The nanobody studied here covers a mostly helical surface of the DNA repair protein RecO, along with nearby strands and loops, where charged side chains lie among hydrophobic ones.

RecO target: MITKTEAIVLRSVDFQESSLIVTLFTRKHGKVAVIAKGARRPKSKLAAFFVPGQILEAVIFMKETREVQTLSDVSYLLKLDNLRTDLEKMALSVTALELTSQIIHSHEPNEDLFQLLVKMLSWINDREHVSRIMFPYLQIRLADAAGVGLQPDTTISNDSGTESGSGYMNIESGTISEIAEGSESIRLTPLQFAFVRESLHSMNSGIFTLKLSQSELSELIEYLDRYFRYHFEGTRPRKSDAIFEQILKN

Starting nanobody: QVQLQESGGGLVQAGGSLRLSCTTSGFKFIAYTMSWFRQAPGEEREFVGAIDLLGSRTDYADSVKGRFTISRDNAKNTFYLQMNSLKTEDTAVYYCARLPDDGFFDDFSVWGQGTQVTVSS

Predicted structure:
Amino acid sequence: MITKTEAIVLRSVDFQESSLIVTLFTRKHGKVAVIAKGARRPKSKLAAFFVPGQILEAVIFMKETREVQTLSDVSYLLKLDNLRTDLEKMALSVTALELTSQIIHSHEPNEDLFQLLVKMLSWINDREHVSRIMFPYLQIRLADAAGVGLQPDTTISNDSGTESGSGYMNIESGTISEIAEGSESIRLTPLQFAFVRESLHSMNSGIFTLKLSQSELSELIEYLDRYFRYHFEGTRPRKSDAIFEQILKN
Amino acid sequence: QVQLQESGGGLVQAGGSLRLSCTTSGFKFIAYTMSWFRQAPGEEREFVGAIDLLGSRTDYADSVKGRFTISRDNAKNTFYLQMNSLKTEDTAVYYCARLPDDGFFDDFSVWGQGTQVTVSS
Repeated sequence: MITKTEAIVLRSVDFQESSLIVTLFTRKHGKVAVIAKGARRPKSKLAAFFVPGQILEAVIFMKETREVQTLSDVSYLLKLDNLRTDLEKMALSVTALELTSQIIHSHEPNEDLFQLLVKMLSWINDREHVSRIMFPYLQIRLADAAGVGLQPDTTISNDSGTESGSGYMNIESGTISEIAEGSESIRLTPLQFAFVRESLHSMNSGIFTLKLSQSELSELIEYLDRYFRYHFEGTRPRKSDAIFEQILKN
Repeated sequence: QVQLQESGGGLVQAGGSLRLSCTTSGFKFIAYTMSWFRQAPGEEREFVGAIDLLGSRTDYADSVKGRFTISRDNAKNTFYLQMNSLKTEDTAVYYCARLPDDGFFDDFSVWGQGTQVTVSS
């Protein structure tokens, strides 16, 4: 079957003398591995398309009996030249792509996640500078798009009289609240709690001006990594990634 | 800068059709949800409809559902409002807009200048 789909490059690896094996997040077919024949030949115009984070329109010859499909044609849907202009933008974009790769499965499209990733990569590309506070924001939004988003707990409304500014990230229940639930609760500082709560709403970029300390940010990133490991540990994609890794070893 | 420019408005008889266009520049059009609004004299602007980044999802106000269709052409940085079965109550100035997005973009709404649609009986 020949199919045309929007696609985001998650990963590229060298294959044989002149080809690439490319892992794509496709809008229509979820995660698809393709071979781009001759993409590494000298003066080939193809290799530039397959830099991770590029957003493409791809024509793929698909057979259900194969693990690696054939790329027939490619063009840019949105060319993102500035994802790798500094180490922080590179780290942020690579993290978004890696988390996405852990979330998605072969032949399982996810429109919300696809559109979110287009927004994220475009936004990173267009910023002159990115800051470390953007990292936990991306983690929270990717978890939500994956269907395991943190949910705010309806606590007692206390616009006046409350002394608590801190709260909990309850990993097992997937909630953010002023009360601890279960044995997998992580206490958050007032700024960490405020950041996570505001990241769950359709809040503007002003959330990135919250003055979390570097230790508060590092802790929050680690807590969100634990959240992802809890919710995705049993559903990690294995076979297509393992094939790519074995090809690389040889 | 970011610019939106409507065109295609005019006078049409009830039951007729018009197609509005919004041509955009100064931003990565494909990365944004785009919207149509309208404003009748003496009224507040009301939502007409929206189309998501890649054109896969649309949303419409109940008053226009089934009669109006939004589409986009990302290669031309343009999106459209096809208005069919027009009624006199559809008479308004129509605006295209790029509204604030979920924390990834500027908080400012960007609006076109508007185009007049007049539906006569």

All structures and binding changes come from computational prediction rather than laboratory measurement. Each variant makes replacements in the best nanobody so far, called the reference, and is compared with it.

## Positions 102 and 105

In CDR3, Asp102 forms a salt bridge with target Arg141, while Phe105 grazes target Trp123 and Ser205. What does p.Asp102Glu/p.Phe105Ser do?

Result: The pair is predicted to be harmless, and the reference stays. Both new residues make only light contact, suggesting that neither original is essential in this setting.

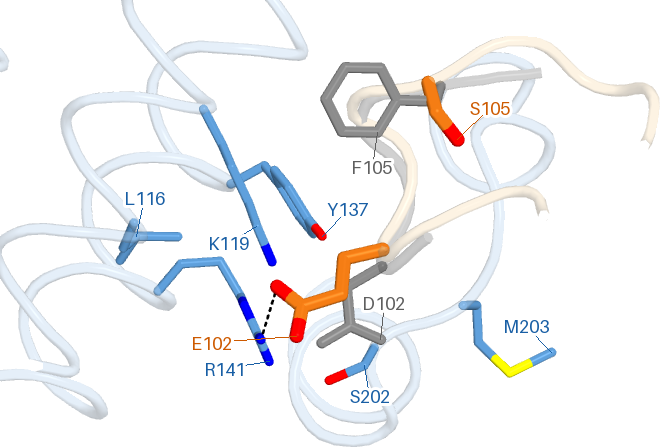
The p.Asp102Glu/p.Phe105Ser variant near target Tyr137 and Arg141, with old side chains gray, new ones orange and target residues blue. The close-ups each come from a single predicted structure, whose polar contacts are dashed; only those that persist from model to model count as bonds in the text.

## Positions 56 and 57

In CDR2, Ser56 hydrogen-bonds to target Glu111 and Gln115, and Arg57 lies against Glu111 while pairing with target Asp112. How does p.Ser56His/p.Arg57Tyr fare?

Result: It ranks worse, with no reliable pose. Two rings may fit this polar patch poorly.

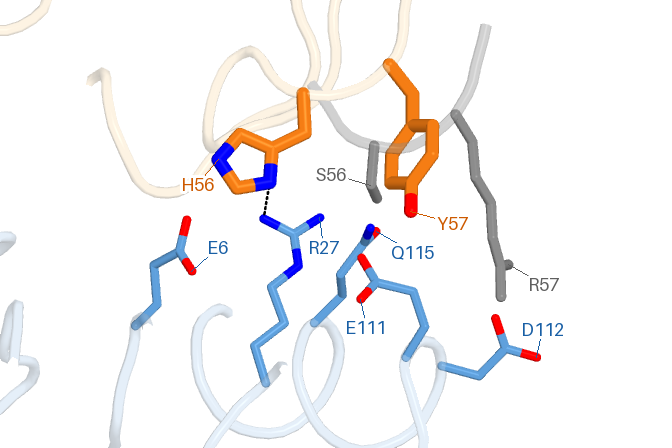
The p.Ser56His/p.Arg57Tyr site with target Glu111, Asp112 and Gln115.

## Lysine at 101

CDR3's Asp101 forms a salt bridge with target Lys119. What follows from p.Asp101Lys?

Result: The replacement is predicted to destabilize the complex. Its placement is uncertain, but repulsion between the two lysines is a plausible cause.

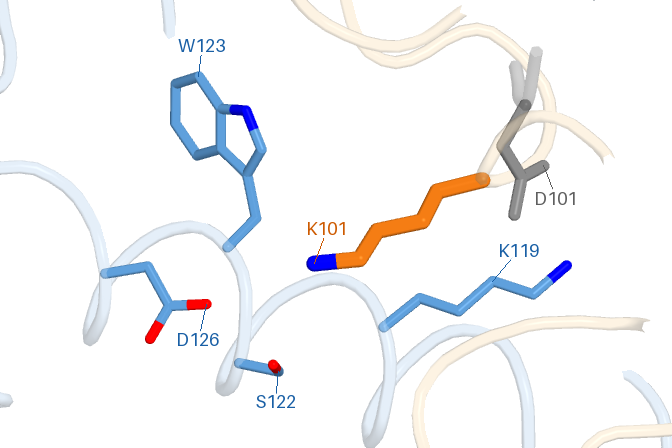
The p.Asp101Lys site with target Lys119 and Trp123.

## Aspartate at 54

CDR2's Leu54 rests on target Phe114. What happens with p.Leu54Asp?

Result: It is predicted to be harmful and yields no dependable pose. Burying a charge against a hydrophobic ring is probably costly.

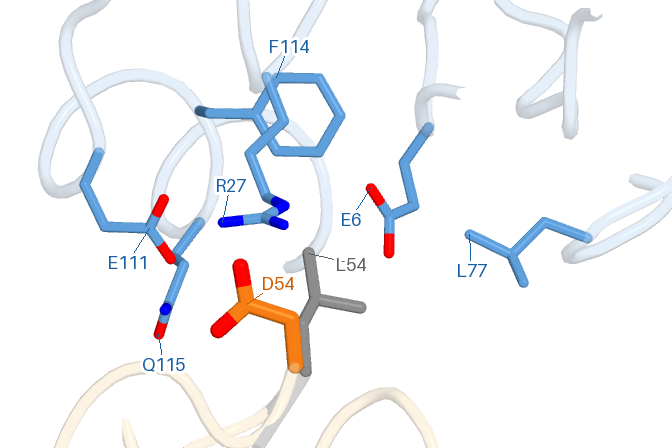
The p.Leu54Asp variant laid onto the reference pose, near target Phe114.

## Tyrosine at 57

The nanobody's Arg57 contacts target Glu111 and Asp112. What does p.Arg57Tyr do alone?

Result: This variant ranks worse and cannot be placed reliably. Tyrosine is thus unfavorable even with nanobody Ser56 intact, perhaps because its rigid ring is hard to accommodate.

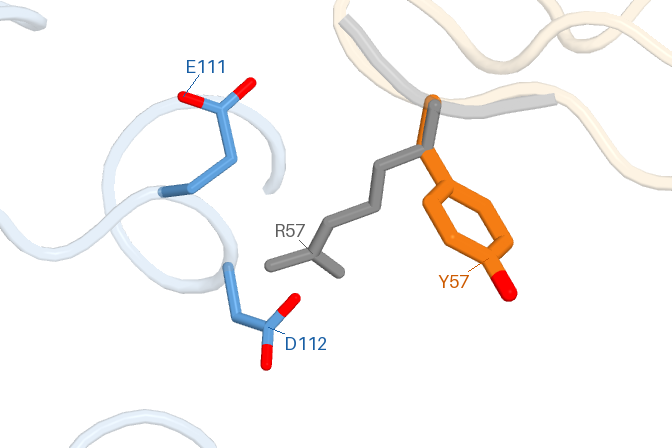
The p.Arg57Tyr variant laid onto the reference pose, beside target Glu111 and Asp112.

## Asparagine at 101

The nanobody's Asp101 pairs with target Lys119. How does p.Asp101Asn compare?

Result: It ranks about the same, leaving the reference unchanged. Asparagine only brushes Lys119, so a polar group of aspartate's shape may suffice without the salt bridge.

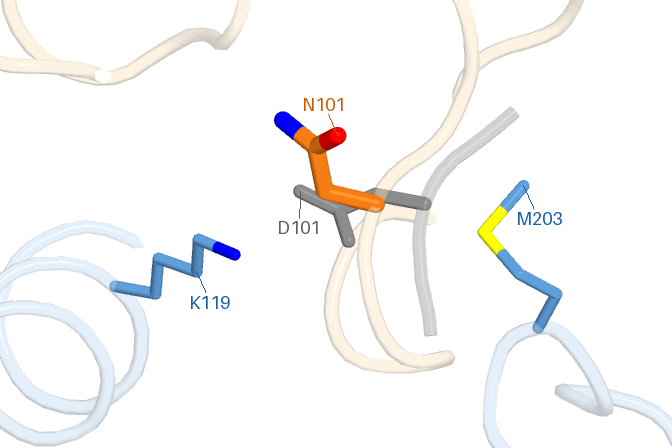
The p.Asp101Asn site with target Lys119 and Met203.

## Isoleucine at 31

CDR1's Ala31 scarcely reaches target Lys119 and Ser122. What is the effect of p.Ala31Ile?

Result: It is predicted to stabilize the complex and becomes the reference. Isoleucine sits against Ser122, probably filling space that alanine leaves empty. Elsewhere, nanobody Lys28 and Asp106 gain hydrogen bonds to target Ser122 and the Ser205 backbone, respectively, and nanobody Phe105 settles on target Trp123.

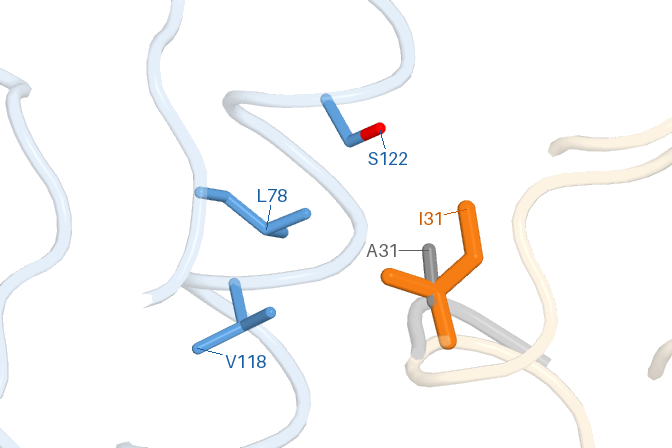
The p.Ala31Ile site with target Leu78, Val118 and Ser122.

## Positions 57 and 102

In this reference, nanobody Arg57 pairs with target Asp112, and nanobody Asp102 only skims target Lys119, Arg141 and Met203. What about p.Arg57Gln/p.Asp102Pro?

Result: The combination is predicted to be harmless but is not carried forward. Both new residues touch the target lightly, suggesting that neither original charge is indispensable.

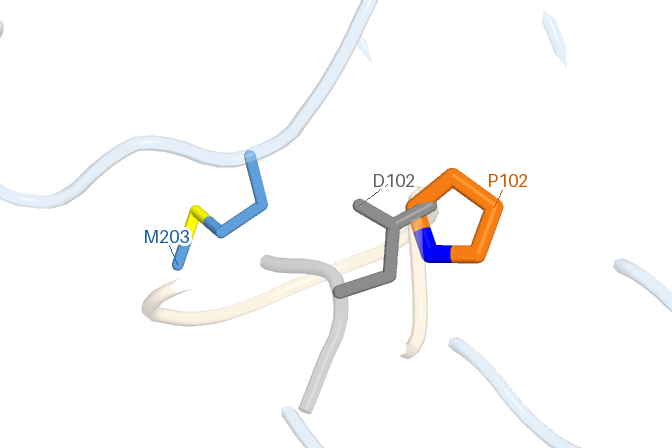
The p.Asp102Pro site with target Met203.

## Positions 53 and 101

CDR2's Leu53 nestles against target Gln115, Val118 and Lys119, and CDR3's Asp101 pairs with that lysine. How does p.Leu53Gln/p.Asp101Tyr rank?

Result: Far worse, with no trustworthy pose. Disturbing both hydrophobic packing and a polar contact around Lys119 may explain this, though the two effects cannot be separated.

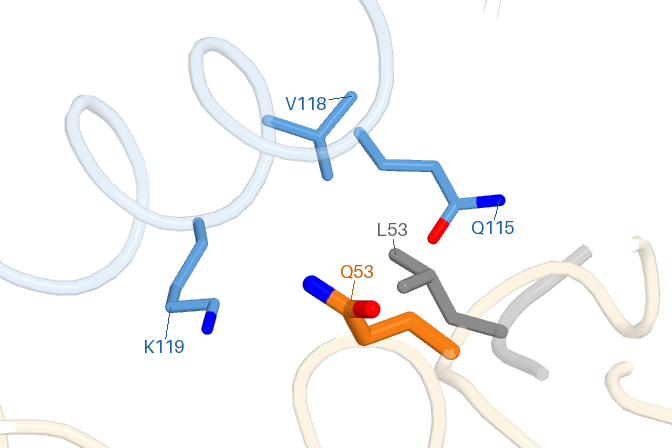
The p.Leu53Gln site with target Gln115, Val118 and Lys119.

## Isoleucine at 104

CDR3's Phe104 lies among target Lys119, Met120, Trp123, Tyr137 and Leu138. What does p.Phe104Ile bring?

Result: It is predicted to be helpful and joins Ile31 in the reference. Isoleucine merely grazes target Lys119 and Met203, so its own contacts do not explain the gain. However, nanobody Phe105 now reaches target Tyr137 and Met203, and nanobody Leu53 gains a backbone hydrogen bond with target Arg27. A smaller residue at 104 may let the neighboring ring seat better.

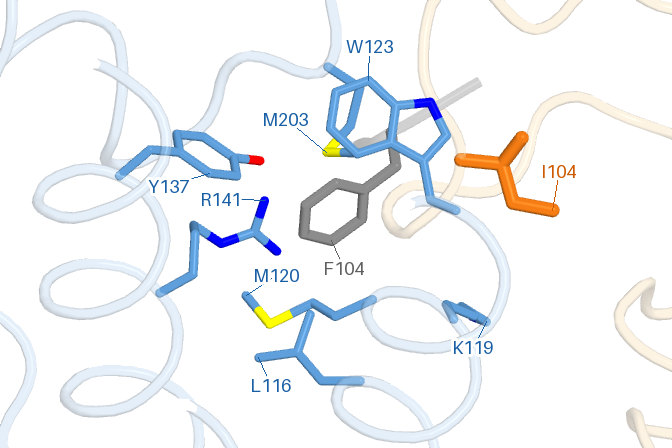
The p.Phe104Ile site with target Lys119, Trp123, Tyr137 and Met203.

## Serine at 101

The nanobody's Asp101 still forms its salt bridge with target Lys119. What comes of p.Asp101Ser?

Result: The variant ranks worse. Serine only brushes target Met203, and nanobody Phe105 loses packing against target Met203, Ser205 and Phe208 as its neighbor Ile104 moves in. Unlike asparagine, serine may be too short to reach Lys119 and position the loop.

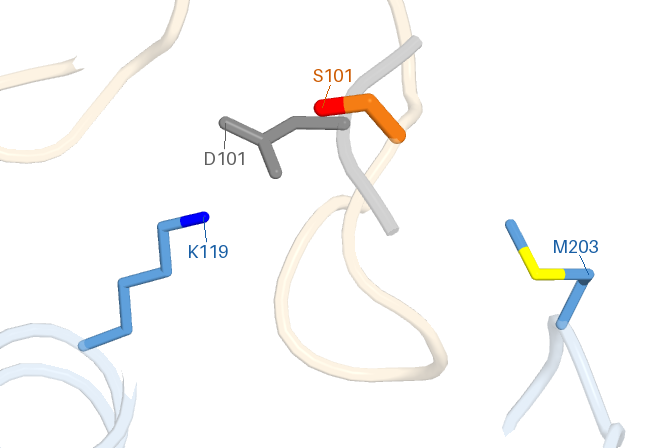
The p.Asp101Ser site with target Lys119 and Met203.

## Tyrosine at 54

The nanobody's Leu54 leans on target Phe114. How does p.Leu54Tyr fare?

Result: It is predicted to destabilize the complex. Tyrosine lies against target Glu6 and Leu77 instead, while nanobody Ile31 and Leu53 lose contacts. The ring seems too large for leucine's place.

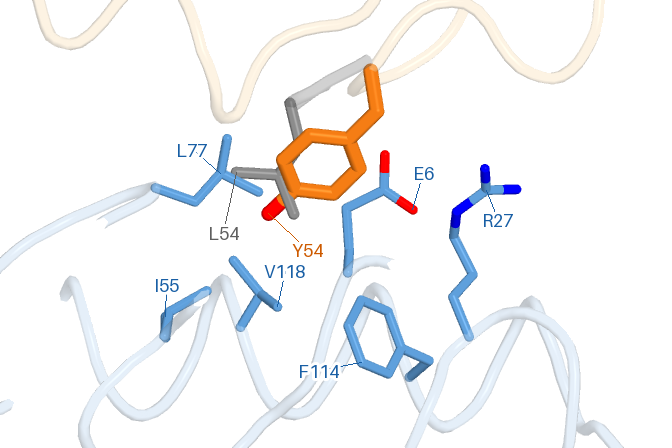
The p.Leu54Tyr site with target Glu6, Leu77 and Phe114.

## Glutamine at 105

The nanobody's Phe105 now contacts target Trp123, Tyr137, Met203, Ser205 and Phe208. What does p.Phe105Gln do?

Result: It is predicted to be very harmful. Glutamine retains only the Trp123 packing, and nanobody Asp106 loses hydrogen bonds to the target backbone. This largely aromatic pocket probably suits a polar group poorly. Serine's earlier tolerance likely reflects a reference in which Phe104 occupies much of the pocket.

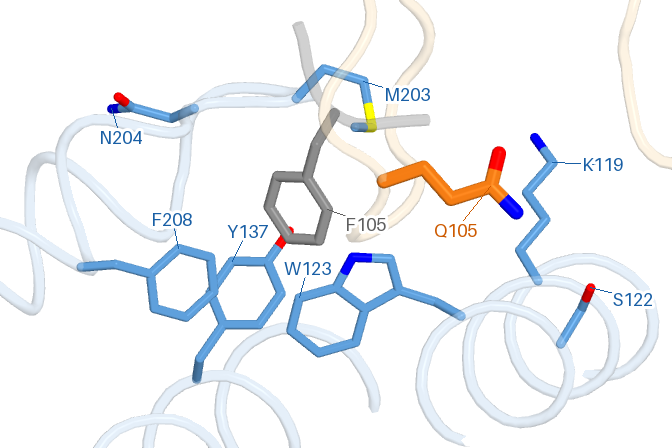
The p.Phe105Gln site with target Trp123, Tyr137 and Phe208.

## Positions 30 and 54

CDR1's Ile30 rests on target Leu78, and CDR2's Leu54 on target Phe114. Where does p.Ile30Tyr/p.Leu54Lys rank?

Result: It ranks far worse and has no reliable pose. A charge beside Phe114 may again be costly, but the tyrosine could also contribute.

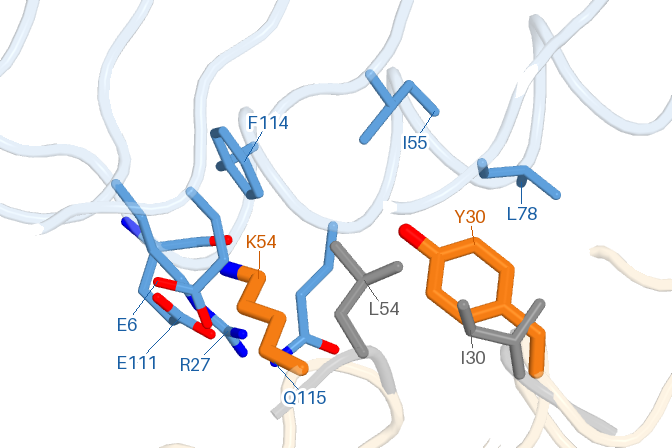
The p.Ile30Tyr/p.Leu54Lys variant laid onto the reference pose, near target Leu78 and Phe114.

## Positions 52 and 57

CDR2's Asp52 hydrogen-bonds to target Gln115 and lies near target Glu111. The nanobody's Arg57 now pairs with that glutamate, close to target Arg27. What follows from p.Asp52Arg/p.Arg57Glu?

Result: The pair is predicted to stabilize the complex and enters the reference. The new Arg52 takes over the salt bridge with target Glu111, while Glu57 lies against target Arg27. Relieving two like-charge encounters is the likely benefit, though neither replacement is tested alone.

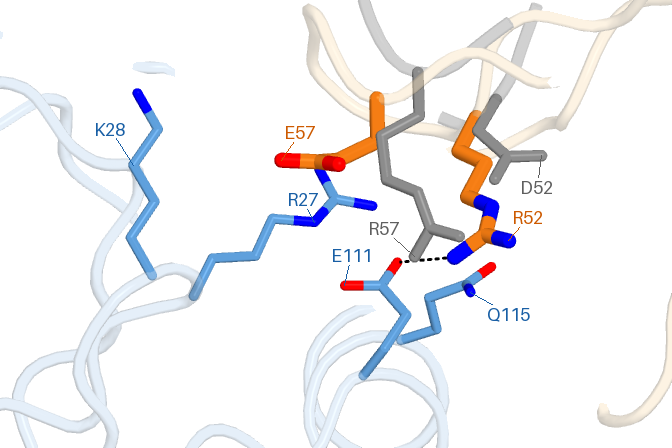
The p.Asp52Arg/p.Arg57Glu site with target Arg27, Glu111 and Gln115.

## Isoleucine at 105

The nanobody's Phe105 touches target Trp123, Tyr137, Phe208 and the stretch from Met203 to Ser205. How does p.Phe105Ile compare?

Result: It ranks worse. Isoleucine keeps much of the packing but misses target Tyr137 and Met203, suggesting that the pocket needs a ring's reach as well as hydrophobicity.

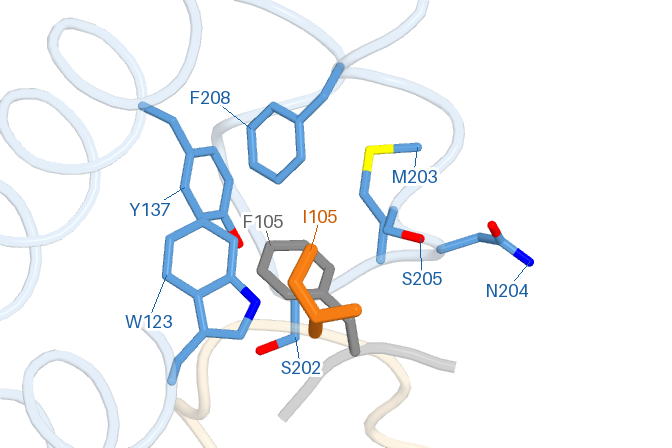
The p.Phe105Ile site with target Trp123, Tyr137, Met203 and Phe208.

## What does this surface favor?

The best design carries p.Ala31Ile/p.Asp52Arg/p.Arg57Glu/p.Phe104Ile. It ranks far better than the start, and its interface is predicted with confidence.

Final nanobody: QVQLQESGGGLVQAGGSLRLSCTTSGFKFIIYTMSWFRQAPGEEREFVGAIRLLGSETDYADSVKGRFTISRDNAKNTFYLQMNSLKTEDTAVYYCARLPDDGIFDDFSVWGQGTQVTVSS

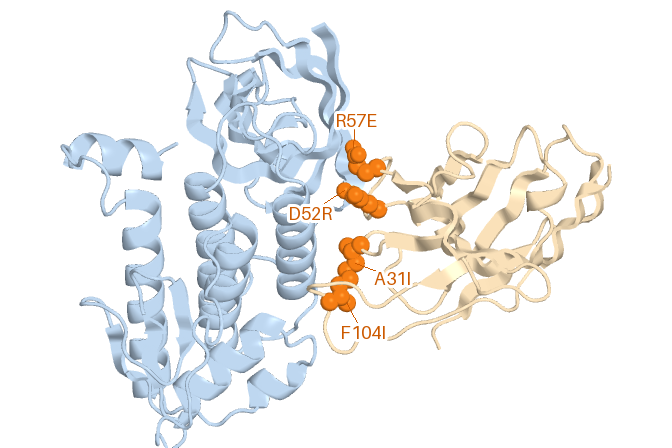
The final complex, with RecO pale blue, the nanobody pale orange and side chains that differ from the start as orange spheres.

In CDR3, the predictions favor phenylalanine at 105, seated among target Trp123, Tyr137, Met203 and Phe208, with the smaller isoleucine beside it at 104. Nanobody position 101 suits aspartate facing target Lys119, with asparagine tolerated in the starting design, while 102 appears permissive.

In CDR1 and CDR2, they favor aliphatic side chains along the target helix: Ile31 on target Ser122, Leu53 on target Val118 and Leu54 on target Phe114. Beside these, nanobody Arg52 and Glu57 together complement the charges of target Glu111 and Arg27.

The predictions argue against a charge or bulky ring at nanobody position 54, tyrosine at 57, lysine or serine at 101, and giving up the ring at 105 once it fills the pocket.